# Substitutions in a minibinder against a bacterial carrier domain-containing protein

The target was a bacterial carrier domain-containing protein.

Target sequence: MTTQQDTRAVVLSVLTTIAPEVDADDICDDVLLRDQVDLDSMDWLNFLLGIHKRMHVDIPESDYATLRTLNDVVTYVETHASKTA

Starting binder sequence: EPFWLSLAKSPEEREFYEYLGDMIYDTVDKLEKERRSGENVTARIRADATKIFNVFKKYADVLIYIVEDYRKKHDSPAAKLFLETIEKNKAANQ

Here is the predicted structure of the unmutated complex.
């Protein structure tokens, strides 16, 4: 059974691939990611594409605006990944 | 407020157009500032514009409005090439 902690760890792995200087232990789940990590807009786009590729979750581009915090992303992935099980 | 927000037909679409506006404006502004500092950004402009078009092709007209707004306000050669690249990709997908 995949847990929220397992999902969180994989999401953070995608993030640190984009921004290798980031310490995953310092990321707060409910704070805007752009306030915690120095990602430009292309990096953010690449992060969301990486979630799709790595975790096999289809994220319609119209949903991108709703994914602002780590908790937003983890919740989205868990909600949408359950449909493929 | 920016013109492309008035094209939204729902609060959800308006939130998305706000996201697109911020994303495109930040991307083009960074490219233009680097161009003005003396960097050769031509290939990166084309690559970024192509990736953005491929992801957001359903919204190509909105993308065009955003980039044209930046181009006019900043008299931006980077925005001009970005826009030309989007338009070329849009025509190729017809």
């Amino acid at each position: 059974m995949t847990t929220q902690q397992d999902t969180r760890a994989v999401v953070l792995s995608v993030l640190t691939t984009i921004a290798p200087e980031v310490d995953a232990d310092d990321i707060c789940d409910d704070v805007l990611l752009r306030d915690q990590v120095d990602l430009d807009s292309m990096d953010w786009l690449n992060f969301l594409l990486g979630i799709h590729k790595r975790m096999h979750v289809d994220i319609p581009e119209s949903d991108y605006a709703t994914l602002r915090t780590l908790n937003d992303v983890v919740t989205y992935v868990e909600t949408h990944a359950s449909k493929t099980a | 407020e920016p013109f492309w927000l008035s094209l939204a037909k729902s609060p959800e679409e308006r939130e998305f157009y706000e996201y697109l506006g911020d994303m495109i404006y930040d991307t083009v502004d960074k490219l233009e500032k680097e161009r003005r500092s003396g960097e050769n950004v031509t290939a990166r402009i084309r690559a970024d514009a192509t990736k953005i078009f491929n992801v957001f092709k359903k919204y190509a007209d909105v993308l065009i409005y955003i980039v044209e707004d930046y181009r006019k306000k900043h008299d931006s050669p980077a925005a001009k090439l970005f826009l030309e690249t989007i338009e070329k990709n849009k025509a190729a997908n017809q």

All structures were computer models, and all effects on binding were predicted from them rather than measured.

## Round 1: Asp48→His and Tyr59→Ser

In the starting binder, Asp48 on helix 3 lay against target Met42, while Tyr59, in the following loop, rested on target Glu61. Replacing both was predicted to be strongly beneficial, and the variant became the parent for further substitutions.

His48 kept the methionine contact. Ser59 hydrogen-bonded to target Glu61, as did the backbone of binder Lys57, and binder Asp26 engaged target Ser41 more closely. A small hydroxyl side chain may have let the loop settle around the glutamate, although removing a charge beside the methionine could also have helped.

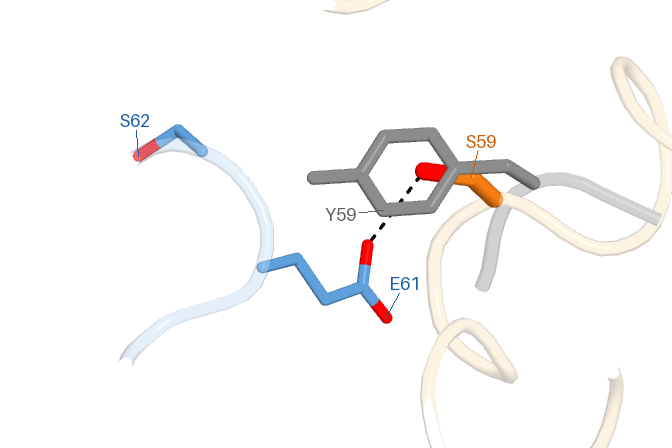
Tyr59→Ser near target Glu61 and Ser62, with the old side chain gray, the new one orange and target residues blue. Each close-up shows one of several predicted models, with close polar atoms joined by dashes; a bond that most other predictions lack is treated as absent in the text.

## Round 2: Val55→Ala and Phe56→Leu

These helix 3 neighbors both touched target Leu45 and Tyr64; Val55 also reached target Leu49, and Phe56 target Glu61. The variant scored far below the parent and was discarded.

It could not be placed reliably on the target, so its contacts were unknown. Shrinking adjacent hydrophobic side chains plausibly left too little surface to cover the target's nonpolar patch.

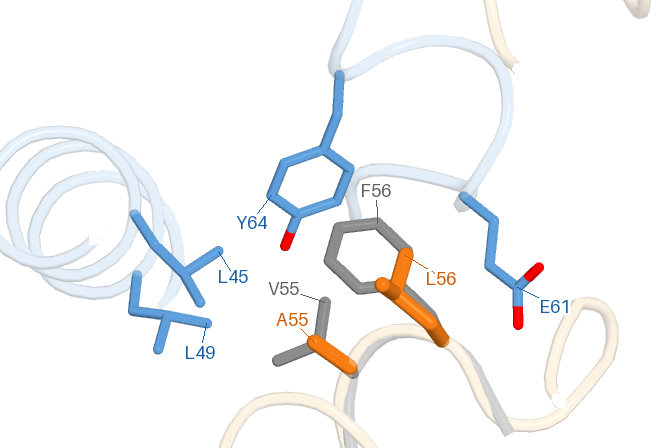
Val55→Ala and Phe56→Leu, overlaid on the parent's pose, with target Leu45, Leu49, Glu61 and Tyr64.

## Round 3: Phe16→His and Asp26→Glu

On binder helix 2, Phe16 lay against target Glu61 and Ser62, and Asp26 hydrogen-bonded to target Ser41. The substitutions were computed to be favorable together, and both were carried into the new parent.

His16 retained the old ring's partners. Glu26 preserved the serine interactions and added a salt bridge to target Arg34. Its extra methylene probably supplied the reach, while histidine may have suited the polar surroundings better than phenylalanine. Their contributions were not separated.

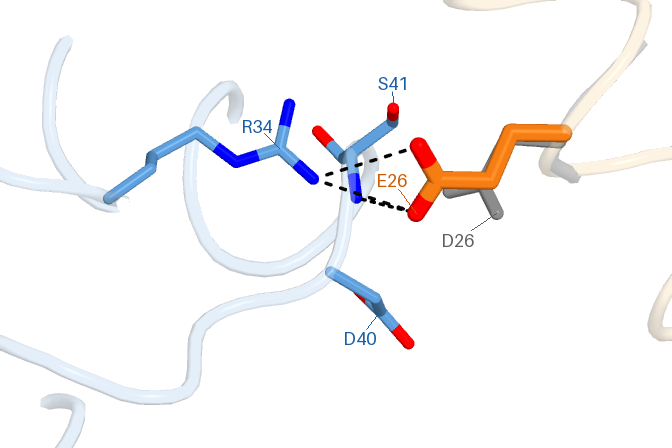
Asp26→Glu with target Arg34, Asp40 and Ser41.

## Round 4: Tyr19→Ser and Lys51→Asn

Tyr19 on helix 2 covered target Tyr64 and Ala65. Lys51 on helix 3 stretched across target Met42, Leu45 and Leu49 and hydrogen-bonded to target Asn46. Shortening both was predicted to be strongly deleterious, and the parent was kept.

Ser19 and Asn51 only grazed the target, and binder Glu26 lost its packing against target Ser41. The short polar groups apparently could not replace an aromatic ring and lysine's long hydrocarbon stem.

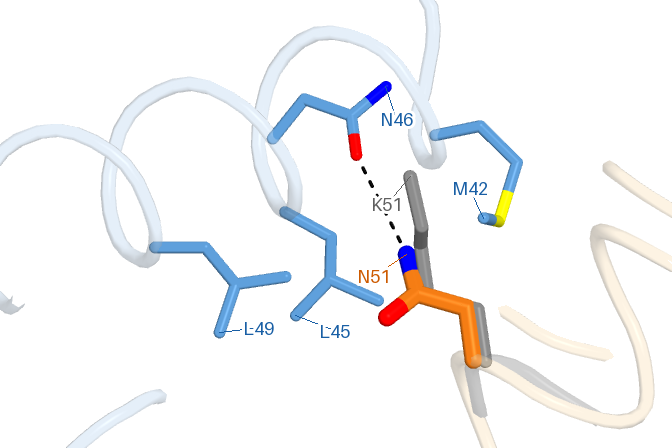
Lys51→Asn with target Met42, Leu45, Asn46 and Leu49.

## Round 5: Glu26→Arg and Ser59→Val

Glu26 linked the binder to target Arg34 and Ser41, while Ser59 hydrogen-bonded to target Glu61 through both backbone and side chain. This pair scored far below the parent and was dropped.

Both replacements made only marginal contact. Binder Lys58 disengaged from target Glu61, and target Leu45 lost binder Phe56 while gaining binder Met23. Arginine probably met repulsion from target Arg34, and valine had no hydroxyl to offer the glutamate.

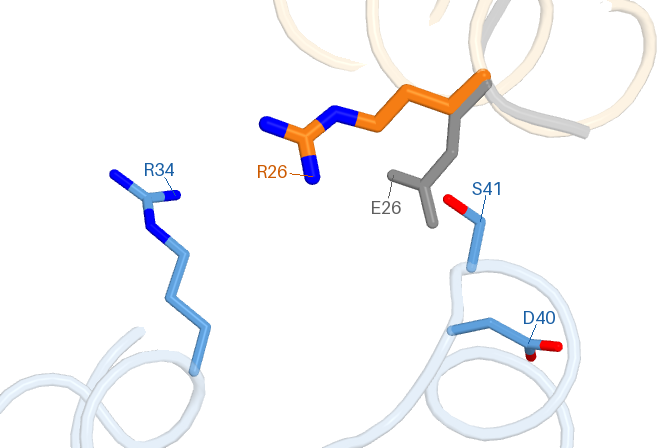
Glu26→Arg with target Arg34, Asp40 and Ser41.

## Round 6: His16→Phe and Asp22→Leu

His16 contacted target Glu61 and Ser62, whereas Asp22, further along helix 2, merely brushed target Ser41. The combination was computed to be unfavorable, so the parent stood.

Contacts at both positions were essentially unchanged, although binder Glu26 no longer nestled against target Ser41. The result fitted a preference for a polar ring at position 16, but a leucine with little to bury against could also have been responsible.

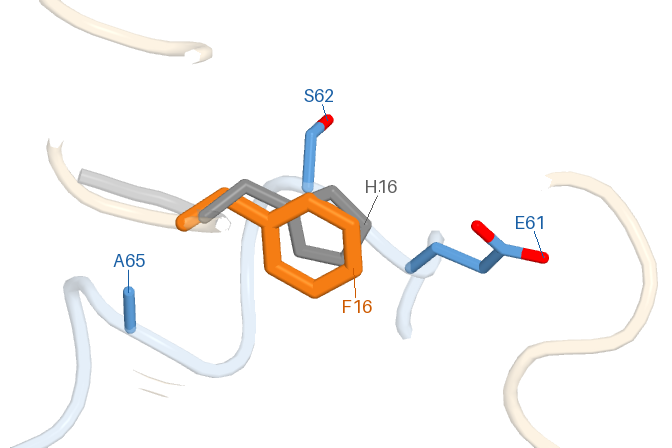
His16→Phe with target Glu61, Ser62 and Ala65.

## Round 7: Glu15→Asp and Phe56→Asp

Glu15 on helix 2 touched target Ala65 and formed a salt bridge with target Arg68. Phe56 sat against target Leu45, Glu61 and Tyr64. Aspartate at both sites was predicted to be highly deleterious and was not retained.

Modelling gave no dependable arrangement of the complex. A likely difficulty was Asp56, which would put negative charge beside a hydrophobic patch and an acidic target residue.

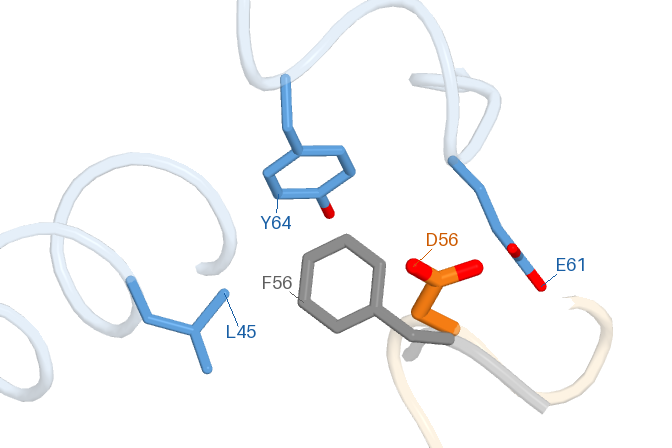
Phe56→Asp, overlaid on the parent's pose, with target Leu45, Glu61 and Tyr64.

## Round 8: His48→Asn and Ser59→Tyr

In the parent, His48 rested on target Met42 and Ser59 hydrogen-bonded to target Glu61. With these replaced, the design scored far below the parent and was set aside.

Asn48 still met the methionine. Tyr59 touched the glutamate without hydrogen bonding, binder Lys58 lost its contacts there, and binder Glu26 lost packing with target Ser41. The bulky ring may have disrupted the loop's close fit.

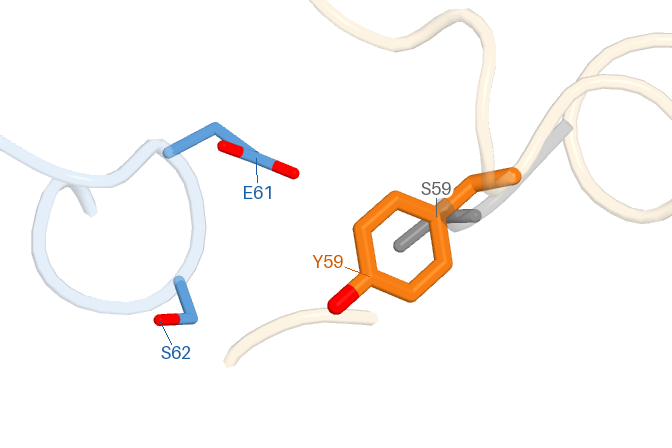
Ser59→Tyr with target Glu61 and Ser62.

## Round 9: Phe56→Tyr and Lys57→Glu

Phe56 contacted target Leu45, Glu61 and Tyr64, and the backbone of loop residue Lys57 hydrogen-bonded to that glutamate. The pair was computed to be strongly unfavorable, leaving the parent in place.

Tyr56 lost the leucine contact. Glu57 kept the backbone bond, but binder Lys58 stopped packing against target Glu61. The added hydroxyl may have displaced the ring, and the charge reversal may have repelled the target glutamate.

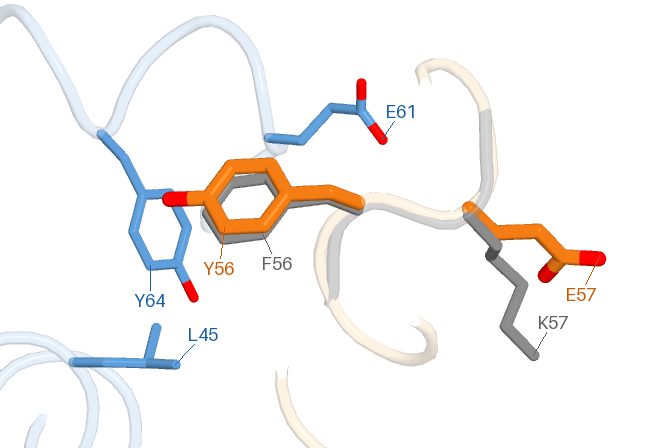
Phe56→Tyr and Lys57→Glu with target Leu45, Glu61 and Tyr64.

## Round 10: Met23→Leu and Lys57→Asn

Met23 on helix 2 lay against target Ser41, while Lys57 offered its backbone to target Glu61. These substitutions were predicted to be deleterious and were not adopted.

Leu23 maintained the serine contact, but Asn57 scarcely reached the glutamate, and binder Lys51 came away from target Leu45. A loosened loop was one plausible cost; another was the exchange of flexible methionine for a branched side chain.

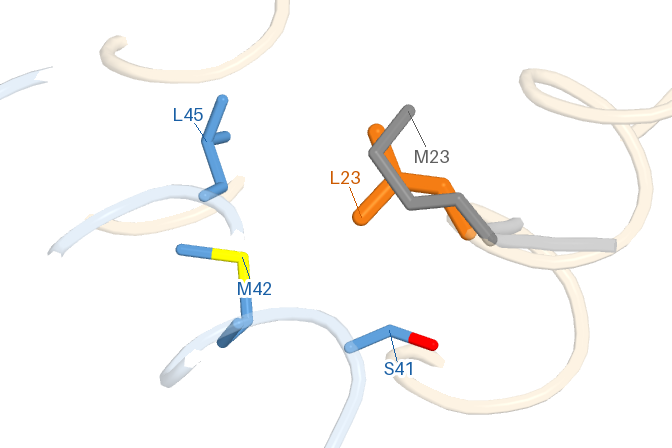
Met23→Leu with target Ser41, Met42 and Leu45.

## Round 11: Ile52→Ala and Ser59→Thr

Ile52 on helix 3 pressed against target Met42, and Ser59 hydrogen-bonded to target Glu61. The parent scored far above this variant and was retained.

Ala52 had no persistent target contact. Thr59 preserved the side-chain hydrogen bond but not the backbone one, and binder Glu26 lost part of its hold on target Ser41. A gap beside the methionine, crowding by threonine's methyl group, or both could explain the decline.

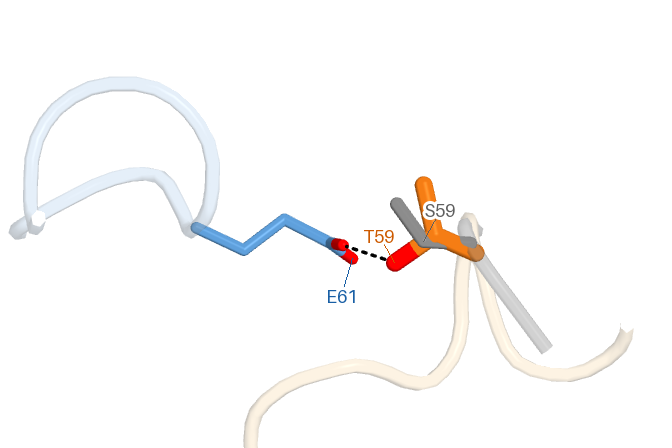
Ser59→Thr with target Glu61.

## Round 12: Arg46→Ile and His48→Asn

On binder helix 3, Arg46 made no lasting contact with the target, whereas His48 touched target Met42. The change was predicted to be neutral, and the parent was kept.

Ile46 stayed out of the interface, and Asn48 maintained the methionine contact. Unless the two effects cancelled, histidine was dispensable here, which suggested that Ser59→Tyr had caused most of the loss in round 8.

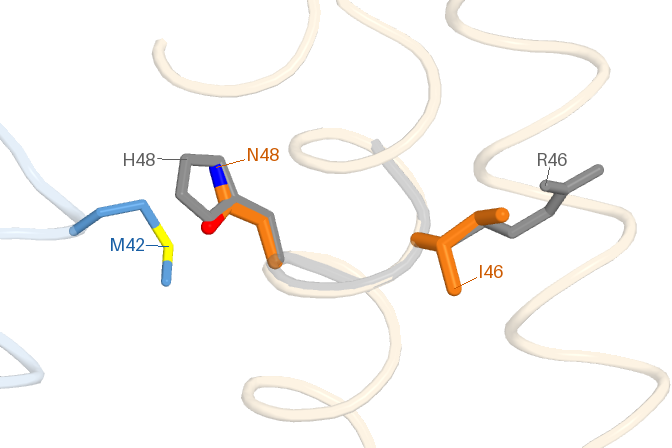
His48→Asn and Arg46→Ile with target Met42.

## Round 13: Glu26→Ile and Lys51→Asp

Glu26 engaged target Arg34 and Ser41, and Lys51 spanned target Met42, Leu45, Asn46 and Leu49. Substituting both was computed to be highly unfavorable, and neither change was kept.

No trustworthy model of the complex emerged. On chemical grounds, isoleucine could not reproduce the glutamate's polar bonds, and aspartate would probably bring a charge close to the target's leucines.

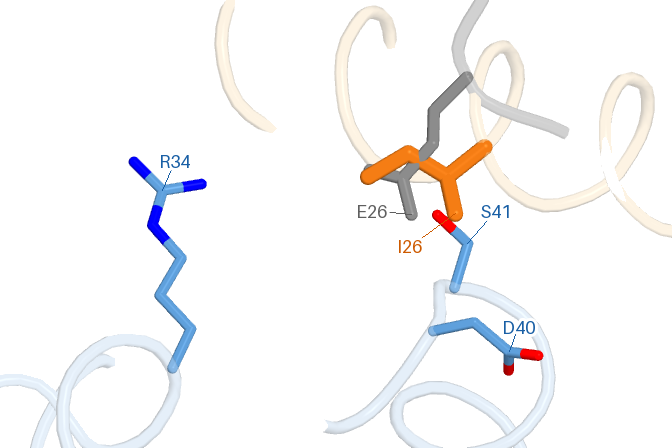
Glu26→Ile with target Arg34, Asp40 and Ser41.

## Round 14: Phe56→Leu and Lys57→Arg

The Phe56 ring met target Leu45, Glu61 and Tyr64, beside the backbone bond from Lys57 to target Glu61. The resulting design scored far below the parent and was rejected.

Arg57 preserved both the charge and the backbone bond. Neither Leu56 nor binder Lys51 now packed against target Leu45, and binder Glu26 lost packing with target Ser41. Leucine seemed the likelier cause, being hydrophobic but without the ring's breadth.

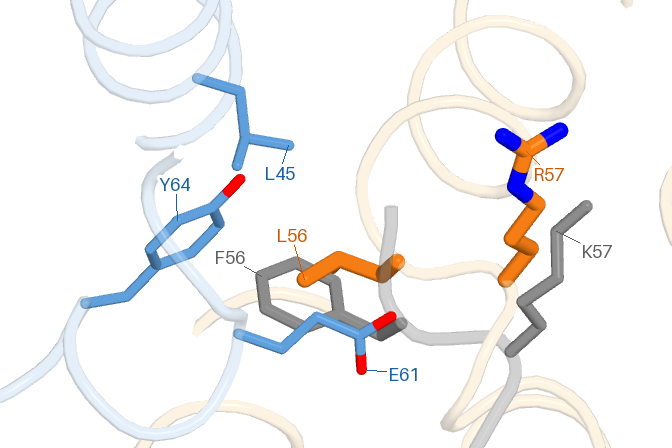
Phe56→Leu and Lys57→Arg with target Leu45, Glu61 and Tyr64.

## Round 15: Glu15→Asp and Lys58→Tyr

Glu15 contacted target Ala65 and Arg68, while Lys58 in the loop held target Glu61 through packing and a backbone hydrogen bond. The variant scored about level with the parent and did not replace it.

Asp15 lost the arginine salt bridge and only skimmed the alanine, whereas Tyr58 reproduced the lysine's contacts. Barring compensation by the tyrosine, that bridge contributed little, pointing to Phe56→Asp as the main liability in round 7.

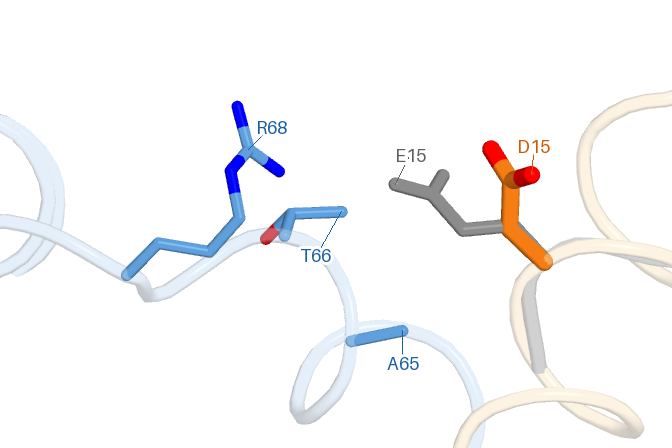
Glu15→Asp with target Ala65, Thr66 and Arg68.

## Round 16: Glu15→Gly and Asp22→Val

Both substitutions removed acids from binder helix 2, where Glu15 met target Ala65 and Arg68 and Asp22 grazed target Ser41. They were predicted to be deleterious, so the parent remained.

Gly15 and Val22 made only glancing contacts, and binder Glu26 lost packing with target Ser41. Because losing the salt bridge had been tolerated in round 15, a likelier explanation was that glycine and valine both favor helices poorly.

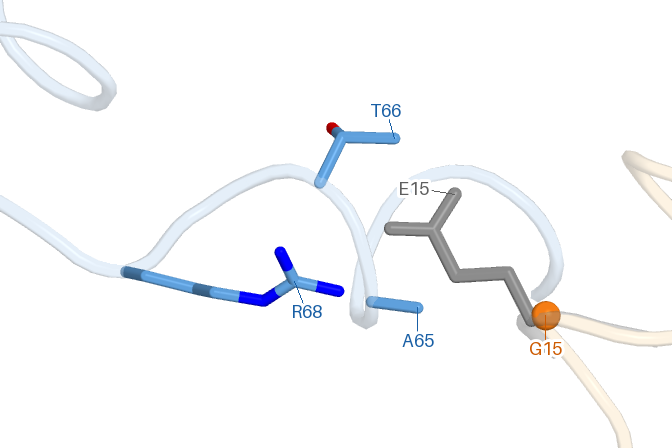
Glu15→Gly with target Ala65, Thr66 and Arg68.

## Round 17: His48→Leu and Phe56→Trp

His48 lay on target Met42, and Phe56 on target Leu45, Glu61 and Tyr64. Their joint replacement was computed to be strongly unfavorable and went no further.

Both new residues kept those partners, and Trp56 added a hydrogen bond to the backbone of target Glu61. However, binder Lys51 separated from target Met42, and binder Val55 from target Leu45. The new side chains may have fitted at their neighbors' expense.

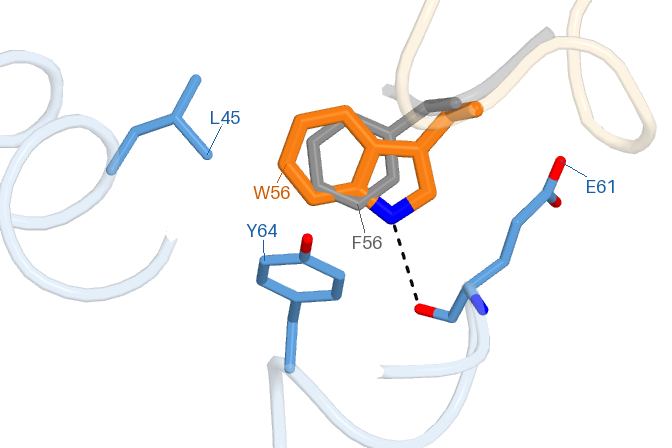
Phe56→Trp with target Leu45, Glu61 and Tyr64.

## Round 18: His16→Arg and Glu26→Val

His16 touched target Glu61 and Ser62, while Glu26 bonded to target Arg34 and Ser41. The variant scored far below the parent, which was retained.

Arg16 formed a salt bridge with target Glu61 but left target Ser62, and Val26 lost the glutamate's polar bonds. Binder Lys51 and Phe56 lost target Met42 and Leu45, respectively, although binder Met23 gained the latter. The new bridge apparently could not offset these losses.

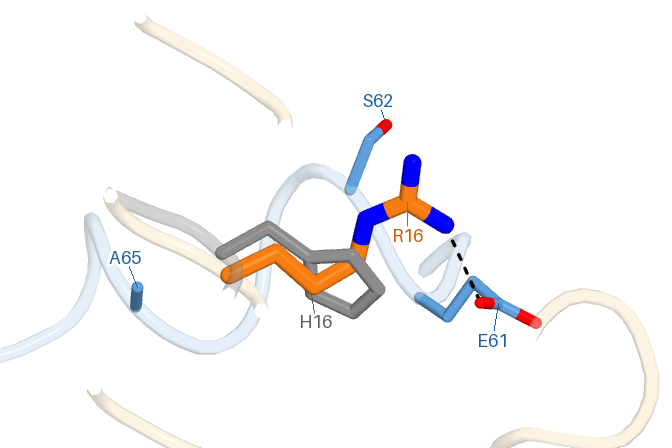
His16→Arg with target Glu61, Ser62 and Ala65.

## The design with Phe16→His, Asp26→Glu, Asp48→His and Tyr59→Ser

The best design combined the substitutions of rounds 1 and 3. It scored far above the starting binder, and its interface was modelled with confidence.

Final binder sequence: EPFWLSLAKSPEEREHYEYLGDMIYETVDKLEKERRSGENVTARIRAHATKIFNVFKKSADVLIYIVEDYRKKHDSPAAKLFLETIEKNKAANQ

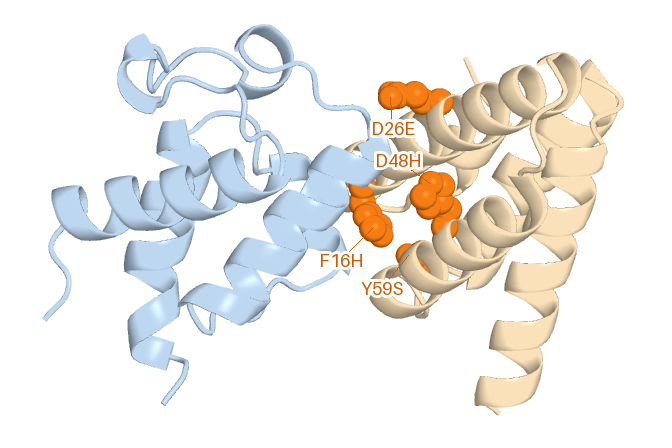
The final complex, with the target pale blue, the binder pale orange and side chains that differ from the start as orange spheres.

## What the predictions favor

The predictions favored closely fitted hydrophobic cover for target Met42, Leu45, Leu49 and Tyr64, supplied by binder Tyr19, Ile52, Val55, Phe56 and the stem of Lys51. Every variant that shortened these residues scored far lower, as did those with tyrosine or tryptophan at position 56. Because substitutions came in pairs, preferences at single positions remained inferences.

Around this patch, the models favored polar groups of suitable length: binder Glu26 to reach target Arg34 and Ser41, and a small Ser59 to bond with target Glu61 alongside the backbone of binder residues 57 and 58. Histidine appeared to suit binder position 16. Binder Met23, Thr27 and Lys30 contacted target Ser41, Met42 and Asp40, respectively, although positions 27 and 30 were never varied. Binder positions 15, 46, 48 and 58 tolerated some change.

The changes to avoid, by these predictions, were positive or nonpolar residues at binder position 26, larger or branched ones at 59, acids facing the hydrophobic patch, and probably poor helix formers in helix 2. An added hydrogen bond or salt bridge did not raise predicted affinity when the surrounding fit was lost.